The target was a protein from Flavobacteriaceae, annotated as the ferredoxin subunit of a nitrite reductase or a ring-hydroxylating dioxygenase. The site lay mostly on its loops, with one strand residue alongside. The binder was a 115-residue nanobody.

Target sequence: MKKLIIPFCFLLLSGCVDNTTIINNCFLNVYISGTINLNNPQFLNLQVPLGYASATIDGRDLLIIKSTSSYKAYDLECPEADCSDKMTFDGLKLICPCSKKEYNSLNGSPIDGEGCFALEYNVMQTNNSTLQITR

Starting nanobody: QVQLVESGGALVQPGGSLRLSCAASGFTVRLSRMRWYRQAPGKEREWVAGMVPLSAYKSYEDSVKGRFTISRDDARNTVYLQMNSLKPEDTAVYYCNVKLGGDYWGQGTQVTVSS

This is the structural model for those sequences.
Amino acid sequence: MKKLIIPFCFLLLSGCVDNTTIINNCFLNVYISGTINLNNPQFLNLQVPLGYASATIDGRDLLIIKSTSSYKAYDLECPEADCSDKMTFDGLKLICPCSKKEYNSLNGSPIDGEGCFALEYNVMQTNNSTLQITR
Amino acid sequence: QVQLVESGGALVQPGGSLRLSCAASGFTVRLSRMRWYRQAPGKEREWVAGMVPLSAYKSYEDSVKGRFTISRDDARNTVYLQMNSLKPEDTAVYYCNVKLGGDYWGQGTQVTVSS
């Protein structure tokens, strides 16, 4: 019997426990760390279902979306470096204004099935009024 | 500190070719989102070409597709724009750009396409 556990599975567990091991190769030199206060008037839309708001953290423009049980945050820079203007959001999709390329707001994937994903940031609600947003 | 220095702009005839260079310091080009822009007299600065890290994707504005190529030399930390089949409407000041939180720009290099 060989239970050879090689605990490589446990080393990969650190990746399995934390979605931040999913690498977006289109955004390698992008790091942020910041918080937002949900009680700030700028973020009141994040307190309603499917609400969204924008924020700037460490010089990056973000879209924050309240999903059913959590929050998502996306960088608003066009993922393929194909525009200087930030993406717009229509309630379902992120849209690059120069290329018209569209991205799914649930996971950042390009809707035409090819190319870069939109950059998703890690969002953790640390108490009733605070989101921590990091990468 | 981040610095971008463009060079290689010149006067060329229509149909000619030109290679622009953007020497970068203070960050690693290979790992960065690099772009070329241009601004013609009396017009807004417009995006021309972009390259994501590791050359995974390159993108071009429609009017330059097939004529312009963005590339890089990692050993020199330099980005290039190869411009072929040049037309008078390509006349502009060309700028290199990187976004590292905020945007950084070079001073530009003048390209003039005229007979």
């Amino acid at each position: 019997m060989k239970k050879l556990i090689i605990p490589f599975c446990f080393l990969l567990l650190s990746g399995c426990v934390d979605n931040t091991t999913i690498i977006n190769n289109c955004f390698l030199n992008v790091y942020i760390s910041g918080t937002i206060n949900l009680n700030n008037p700028q973020f009141l839309n994040l307190q309603v279902p499917l609400g969204y708001a924008s924020a700037t953290i460490d010089g990056r423009d973000l879209l924050i979306i309240k999903s059913t049980s959590s929050y998502k945050a996306y960088d608003l820079e066009c993922p393929e470096a194909d525009c200087s203007d930030k993406m717009t959001f229509d309630g379902l999709k992120l849209i690059c204004p120069c290329s018209k390329k569209e991205y799914n707001s649930l996971n950042g994937s390009p809707i035409d099935g090819e190319g870069c994903f939109a950059l998703e940031y890690n969002v953790m609600q640390t108490n009733n009024s605070t989101l921590q947003i990091t990468r | 500190q981040v610095q971008l220095v463009e060079s290689g702009g010149a006067l060329v005839q229509p149909g000619g070719s030109l290679r622009l260079s953007c020497a970068a310091s203070g960050f690693t080009v290979r790992l960065s989102r690099m772009r070329w822009y241009r601004q013609a007299p009396g017009k807004e600065r417009e995006w021309v070409a972009g390259m994501v890290p590791l050359s995974a994707y390159k993108s071009y504005e429609d009017s330059v597709k097939g004529r312009f190529t963005i590339s890089r030399d990692d050993a020199r930390n330099t980005v290039y724009l190869q411009m072929n089949s040049l037309k008078p409407e390509d006349t502009a000041v060309y700028y290199c750009n990187v976004k590292l939180g905020g945007d950084y720009w070079g001073q530009g290099t003048q390209v003039t396409v005229s007979s």

Numbering runs sequentially along each chain, without an antibody numbering scheme. The target loops comprised N25 to Y31, the acidic stretch E77 to S84, and G115 and C116; the strand supplied R60. None of these binders was made or assayed, so all structures and outcomes are computed. Each trial changed the nanobody and was compared with the parent, the best design up to that point.

## Trial 1: M51L+G101S

With M51L+G101S, predicted affinity was essentially unchanged. In CDR2, methionine and leucine both only grazed target A81. In CDR3, serine stayed as loosely associated with target D58, G59 and R60 as glycine had been, also brushing target Y31. Neither change was kept.

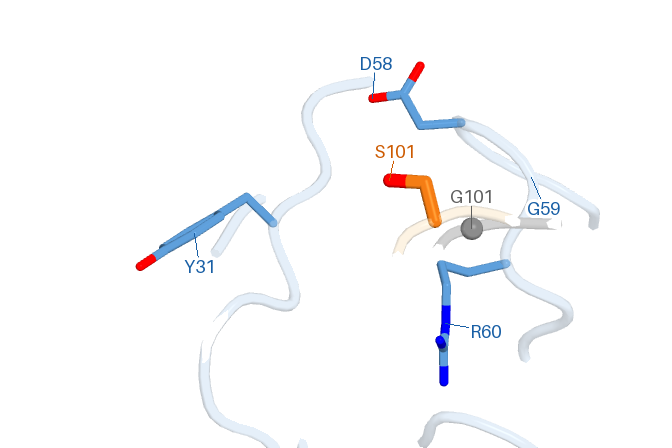
G101S beside target Y31, D58, G59 and R60, with the old side chain gray, the new one orange and target residues blue. Each close-up shows one of several predicted models, with close polar atoms joined by dashes; the description keeps to bonds found in a majority of the models.

## Trial 2: P53R

P53R made the modelled interface deteriorate sharply. The CDR2 proline had rested against target C26 and L28, whereas the arginine variant could not be placed reliably. A long, charged side chain probably suited this nonpolar patch poorly, and the loop may have needed proline's rigidity.

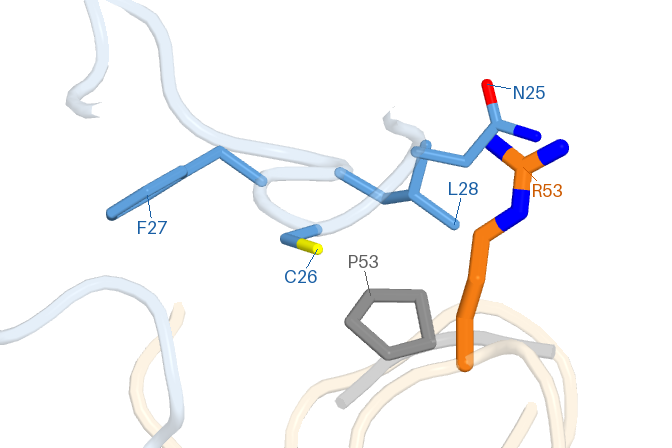
P53R with target N25, C26, F27 and L28.

## Trial 3: K99R

K99R left predicted affinity about where it was. The CDR3 lysine had lain against target E77, and arginine formed a salt bridge with it. That acid already paired with binder R33 and R35, so a third positive partner may have added little. Lysine stayed.

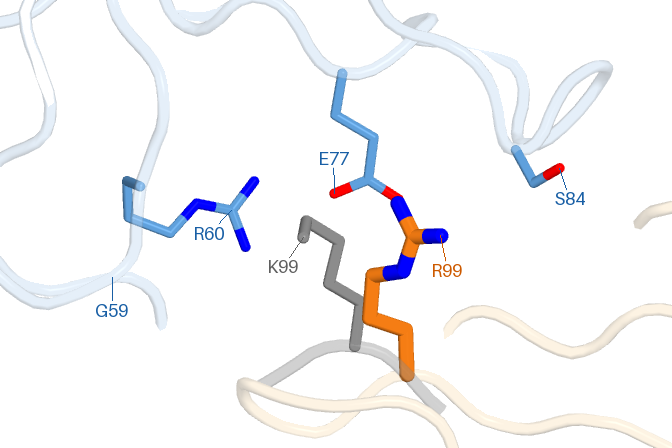
K99R with target G59, R60, E77 and S84.

## Trial 4: S32I+L54I

Predicted affinity decreased with S32I+L54I. S32 in CDR1 had hydrogen-bonded to target N29, and L54 in CDR2 had packed against target L28. Isoleucine removed the hydroxyl at one position and moved the branch point at the other. The variant's placement was uncertain, and neither change could be blamed individually.

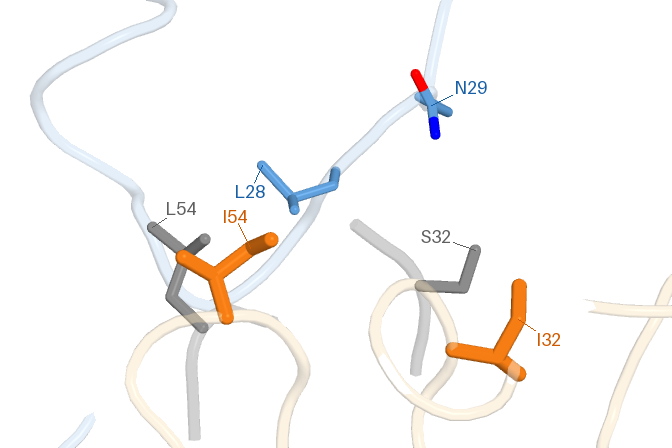
S32I+L54I with target L28 and N29.

## Trial 5: S59H

S59H improved the modelled interface. The CDR2 serine had hydrogen-bonded to the backbone of target E80. Histidine also bonded to E80 and packed against both E80 and D82, so its larger polar ring apparently covered this acidic loop better. Binder Y57 gained contact with E80, and K99 a backbone hydrogen bond to target R60, although binder L31 lost its bond to N29 and V52 its contact with C116. This became the parent.

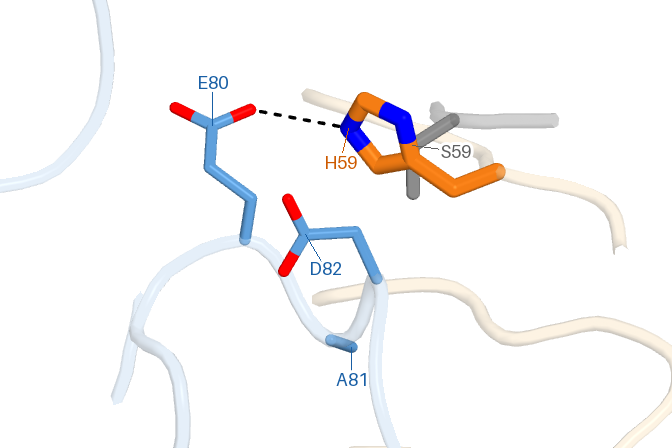
S59H with target E80, A81 and D82.

## Trial 6: R33I

After R33I, predicted affinity decreased steeply. The CDR1 arginine had hydrogen-bonded to the backbones of target C26, C78 and P79, packed against F27 and formed a salt bridge with E77, thereby linking two loops. Isoleucine offered neither charge nor side-chain hydrogen-bond donors, and no dependable binding arrangement emerged.

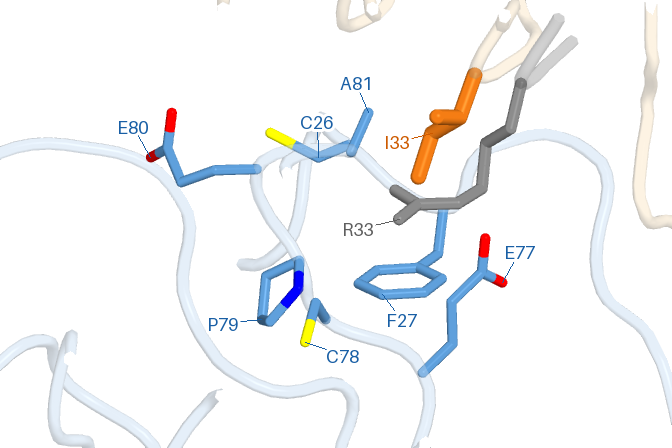
R33I with target C26, F27 and E77 to A81.

## Trial 7: R35M

The modelled interface deteriorated greatly with R35M. This CDR1 arginine had packed and formed a salt bridge with target E77, whereas methionine touched only A81. Binder L31 regained its bond to target N29, but K99 lost hold of R60. Removing a polar partner from E77 was the likely cost.

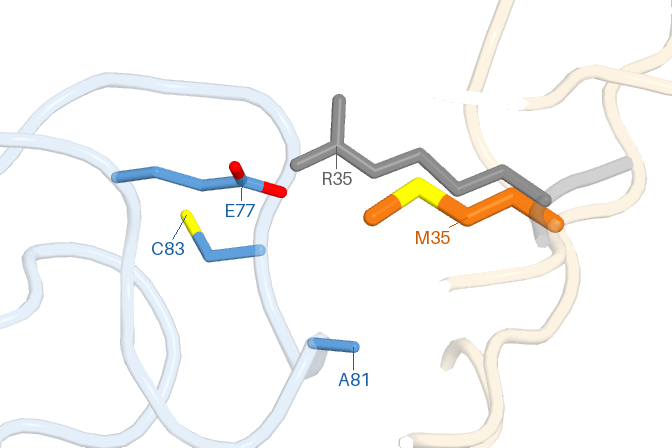
R35M with target E77, A81 and C83.

## Trial 8: R35Y

R35Y increased predicted affinity and gave the next parent. Tyrosine replaced the salt bridge to target E77 with a hydrogen bond and added packing against A81. Binder K99 again lost its contacts with target R60, so that loss alone could hardly explain the methionine result. Position 35 seemed to need a polar group reaching E77, but not necessarily a charge.

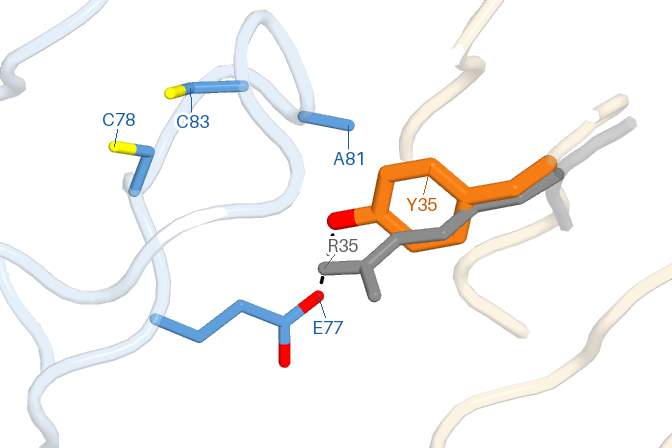
R35Y with target E77, C78, A81 and C83.

## Trial 9: H59S

Under the reversion H59S, predicted affinity decreased. Serine bonded to the backbone of target E80 and still touched D82, but lacked histidine's packing against E80. Binder Y57 also lost contact with E80, and framework W47 with target S84. Histidine's advantage thus held alongside Y35, and it was retained.

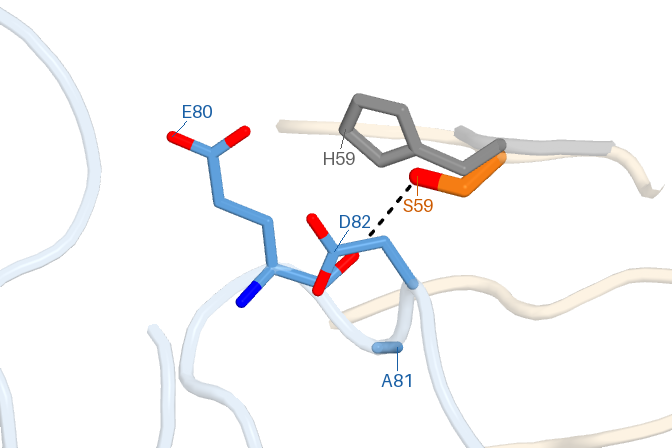
H59S with target E80, A81 and D82.

## Trial 10: R33N+L100N

R33N+L100N brought a large decrease in predicted affinity. N33 hydrogen-bonded to target E77 and touched A81, but lacked arginine's salt bridge and its bonds to the C26, C78 and P79 backbones. In CDR3, L100 had made a backbone hydrogen bond to target R60, while N100 made no lasting contact. Binder S32 and W47 also lost contacts. Position 33 was the likelier culprit, though this pair could not establish that.

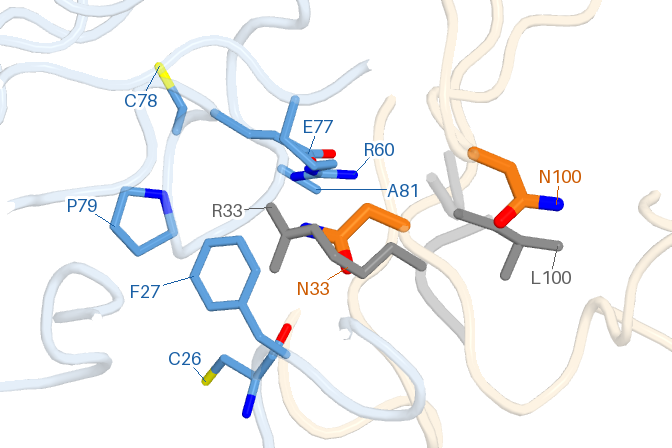
R33N+L100N with target C26, F27, R60, E77, C78, P79 and A81.

## Trial 11: L31T

The modelled interface held roughly level with L31T. Like leucine, threonine at this CDR1 position packed against target L28, and it added a hydrogen bond to N29. The bond may merely have replaced one to water, and leucine remained.

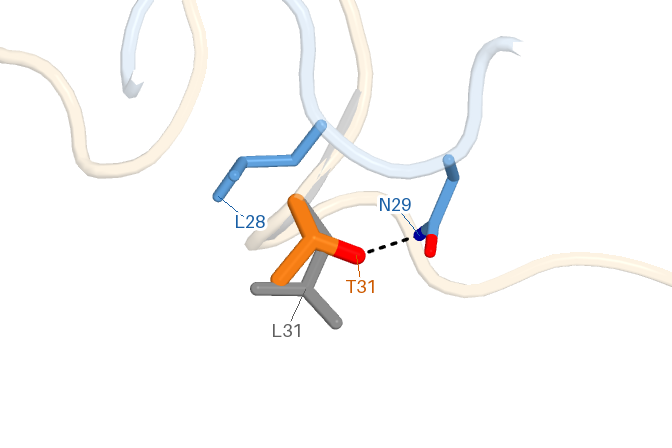
L31T with target L28 and N29.

## Trial 12: L100D+G101N

With L100D+G101N, the modelled interface improved. D100 preserved the backbone hydrogen bond to target R60 and added packing against N29 and V30. N101 traded glycine's backbone bond with target G59 for bonds to the backbones of target N29 and Y31. Binder K99 recovered its bond to R60, while S32 lost its bond to N29. Short polar side chains seemed to settle CDR3 against this loop, and both changes were carried forward, with their separate contributions unknown.

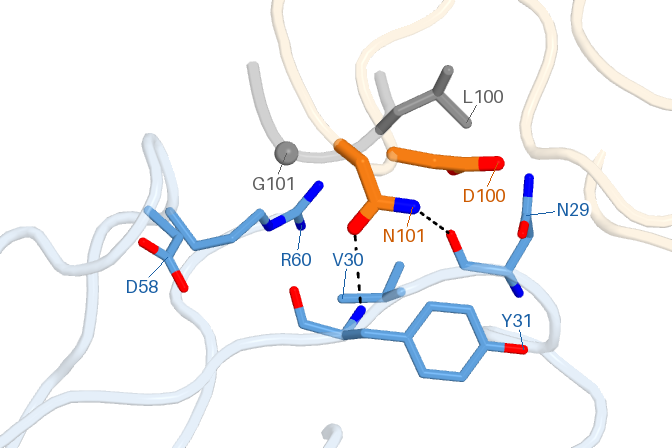
L100D+G101N with target N29, V30, Y31, D58 and R60.

## Trial 13: Y35H+D100E

Y35H+D100E decreased predicted affinity. Histidine still touched target A81 but, being shorter than tyrosine, apparently could not reach E77. Glutamate kept the backbone bond to target R60 but lost aspartate's packing against N29 and V30. Binder N101 lost its bond to N29, while V52 gained contact with A81. Either change could have been responsible.

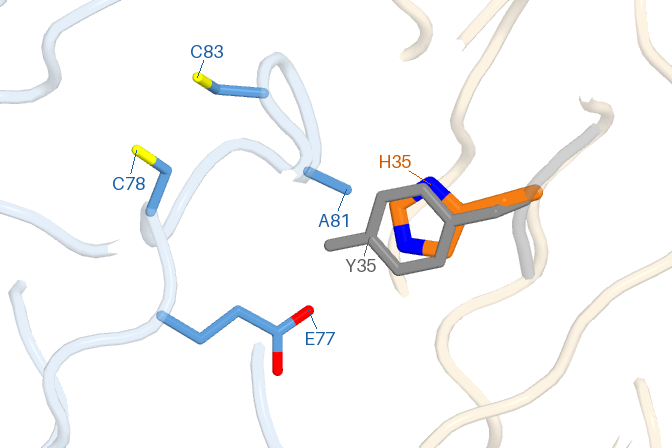
Y35H with target E77, C78, A81 and C83.

## Trial 14: M51L+D100E

The modelled interface deteriorated with M51L+D100E. Position 51 still only skimmed target A81. E100 bonded to target N29 and R60 but lost contact with V30. Binder K99 gained contact with E77, and N101 exchanged its bond to the N29 backbone for one to target D58. Both glutamate variants had lost the V30 contact and the N101 bond to N29, suggesting that the extra methylene disturbed CDR3, though D100E was never tried alone.

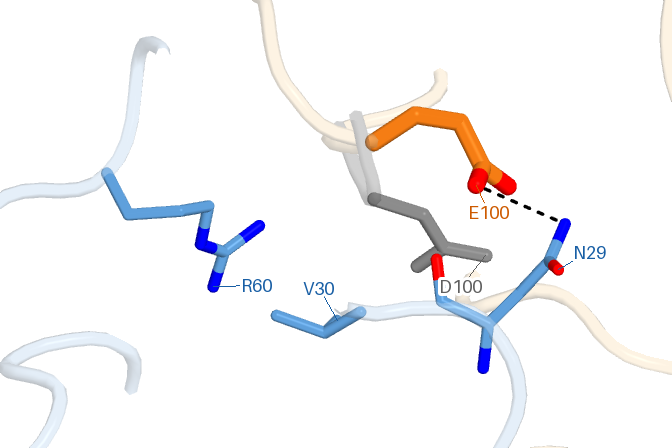
D100E with target N29, V30 and R60.

## Trial 15: R33N

R33N on its own decreased predicted affinity drastically, leaving no trustworthy pose. Asparagine could donate hydrogen bonds, but presumably lacked the length and charge with which arginine engaged target C26, C78, P79 and E77 together. This supported the suspicion from trial 10.

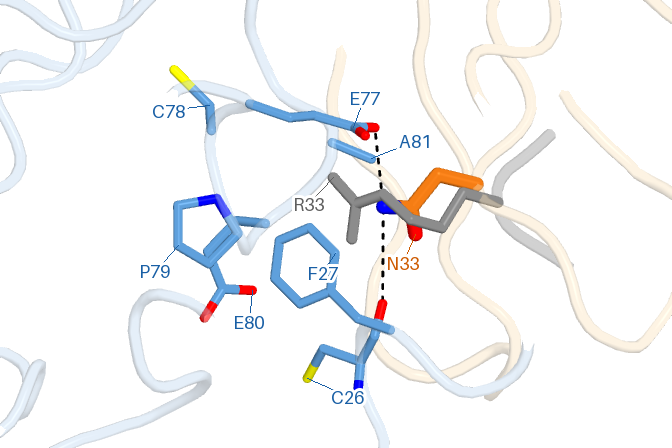
R33N with target C26, F27 and E77 to A81.

## Trial 16: R33Y

R33Y caused a severe deterioration of the modelled interface, and the nanobody's position became uncertain. Tyrosine had replaced arginine well at position 35, but here a single hydroxyl probably could not stand in for bonds to several target backbone groups and the E77 salt bridge.

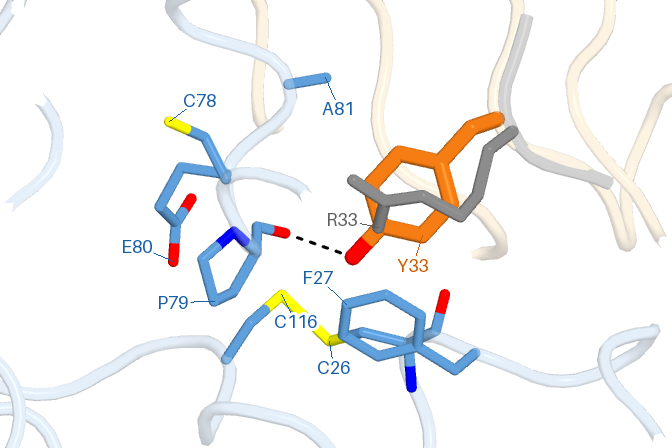
R33Y with target C26, F27, C78 to A81 and C116.

## What the target wants

The best design came from trial 12 and carried R35Y+S59H+L100D+G101N. Its interface was modelled with confidence, and its predicted affinity was far above that of the start.

Final nanobody: QVQLVESGGALVQPGGSLRLSCAASGFTVRLSRMYWYRQAPGKEREWVAGMVPLSAYKHYEDSVKGRFTISRDDARNTVYLQMNSLKPEDTAVYYCNVKDNGDYWGQGTQVTVSS

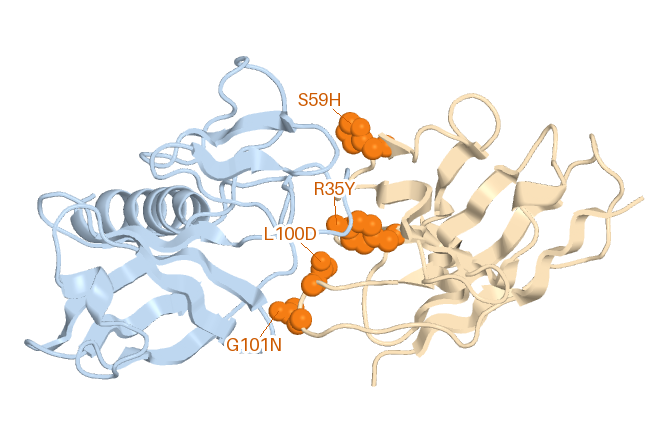
The whole final complex, with the target pale blue, the binder pale orange and side chains that differ from the start as orange spheres.

Above all, the predictions favored arginine at binder position 33, joining target E77 to the backbones of C26, C78 and P79. They favored tyrosine at 35, reaching E77 while covering A81, and histidine at 59, against E80 and D82. In CDR3 they favored the short polar pair D100 and N101, along target N29 to Y31 and R60. Around these, binder P53 and L54 packed against target L28, Y57 against C26, E80, G115 and C116, and framework Y37 and W47 against S84.

The models argued against replacing binder R33, placing arginine at 53, returning 59 to serine, or using side chains at 35 that miss target E77. Less certainly, they disfavored glutamate at 100 and paired isoleucines at 32 and 54. An extra hydrogen bond at 31 or salt bridge at 99 brought no clear predicted gain.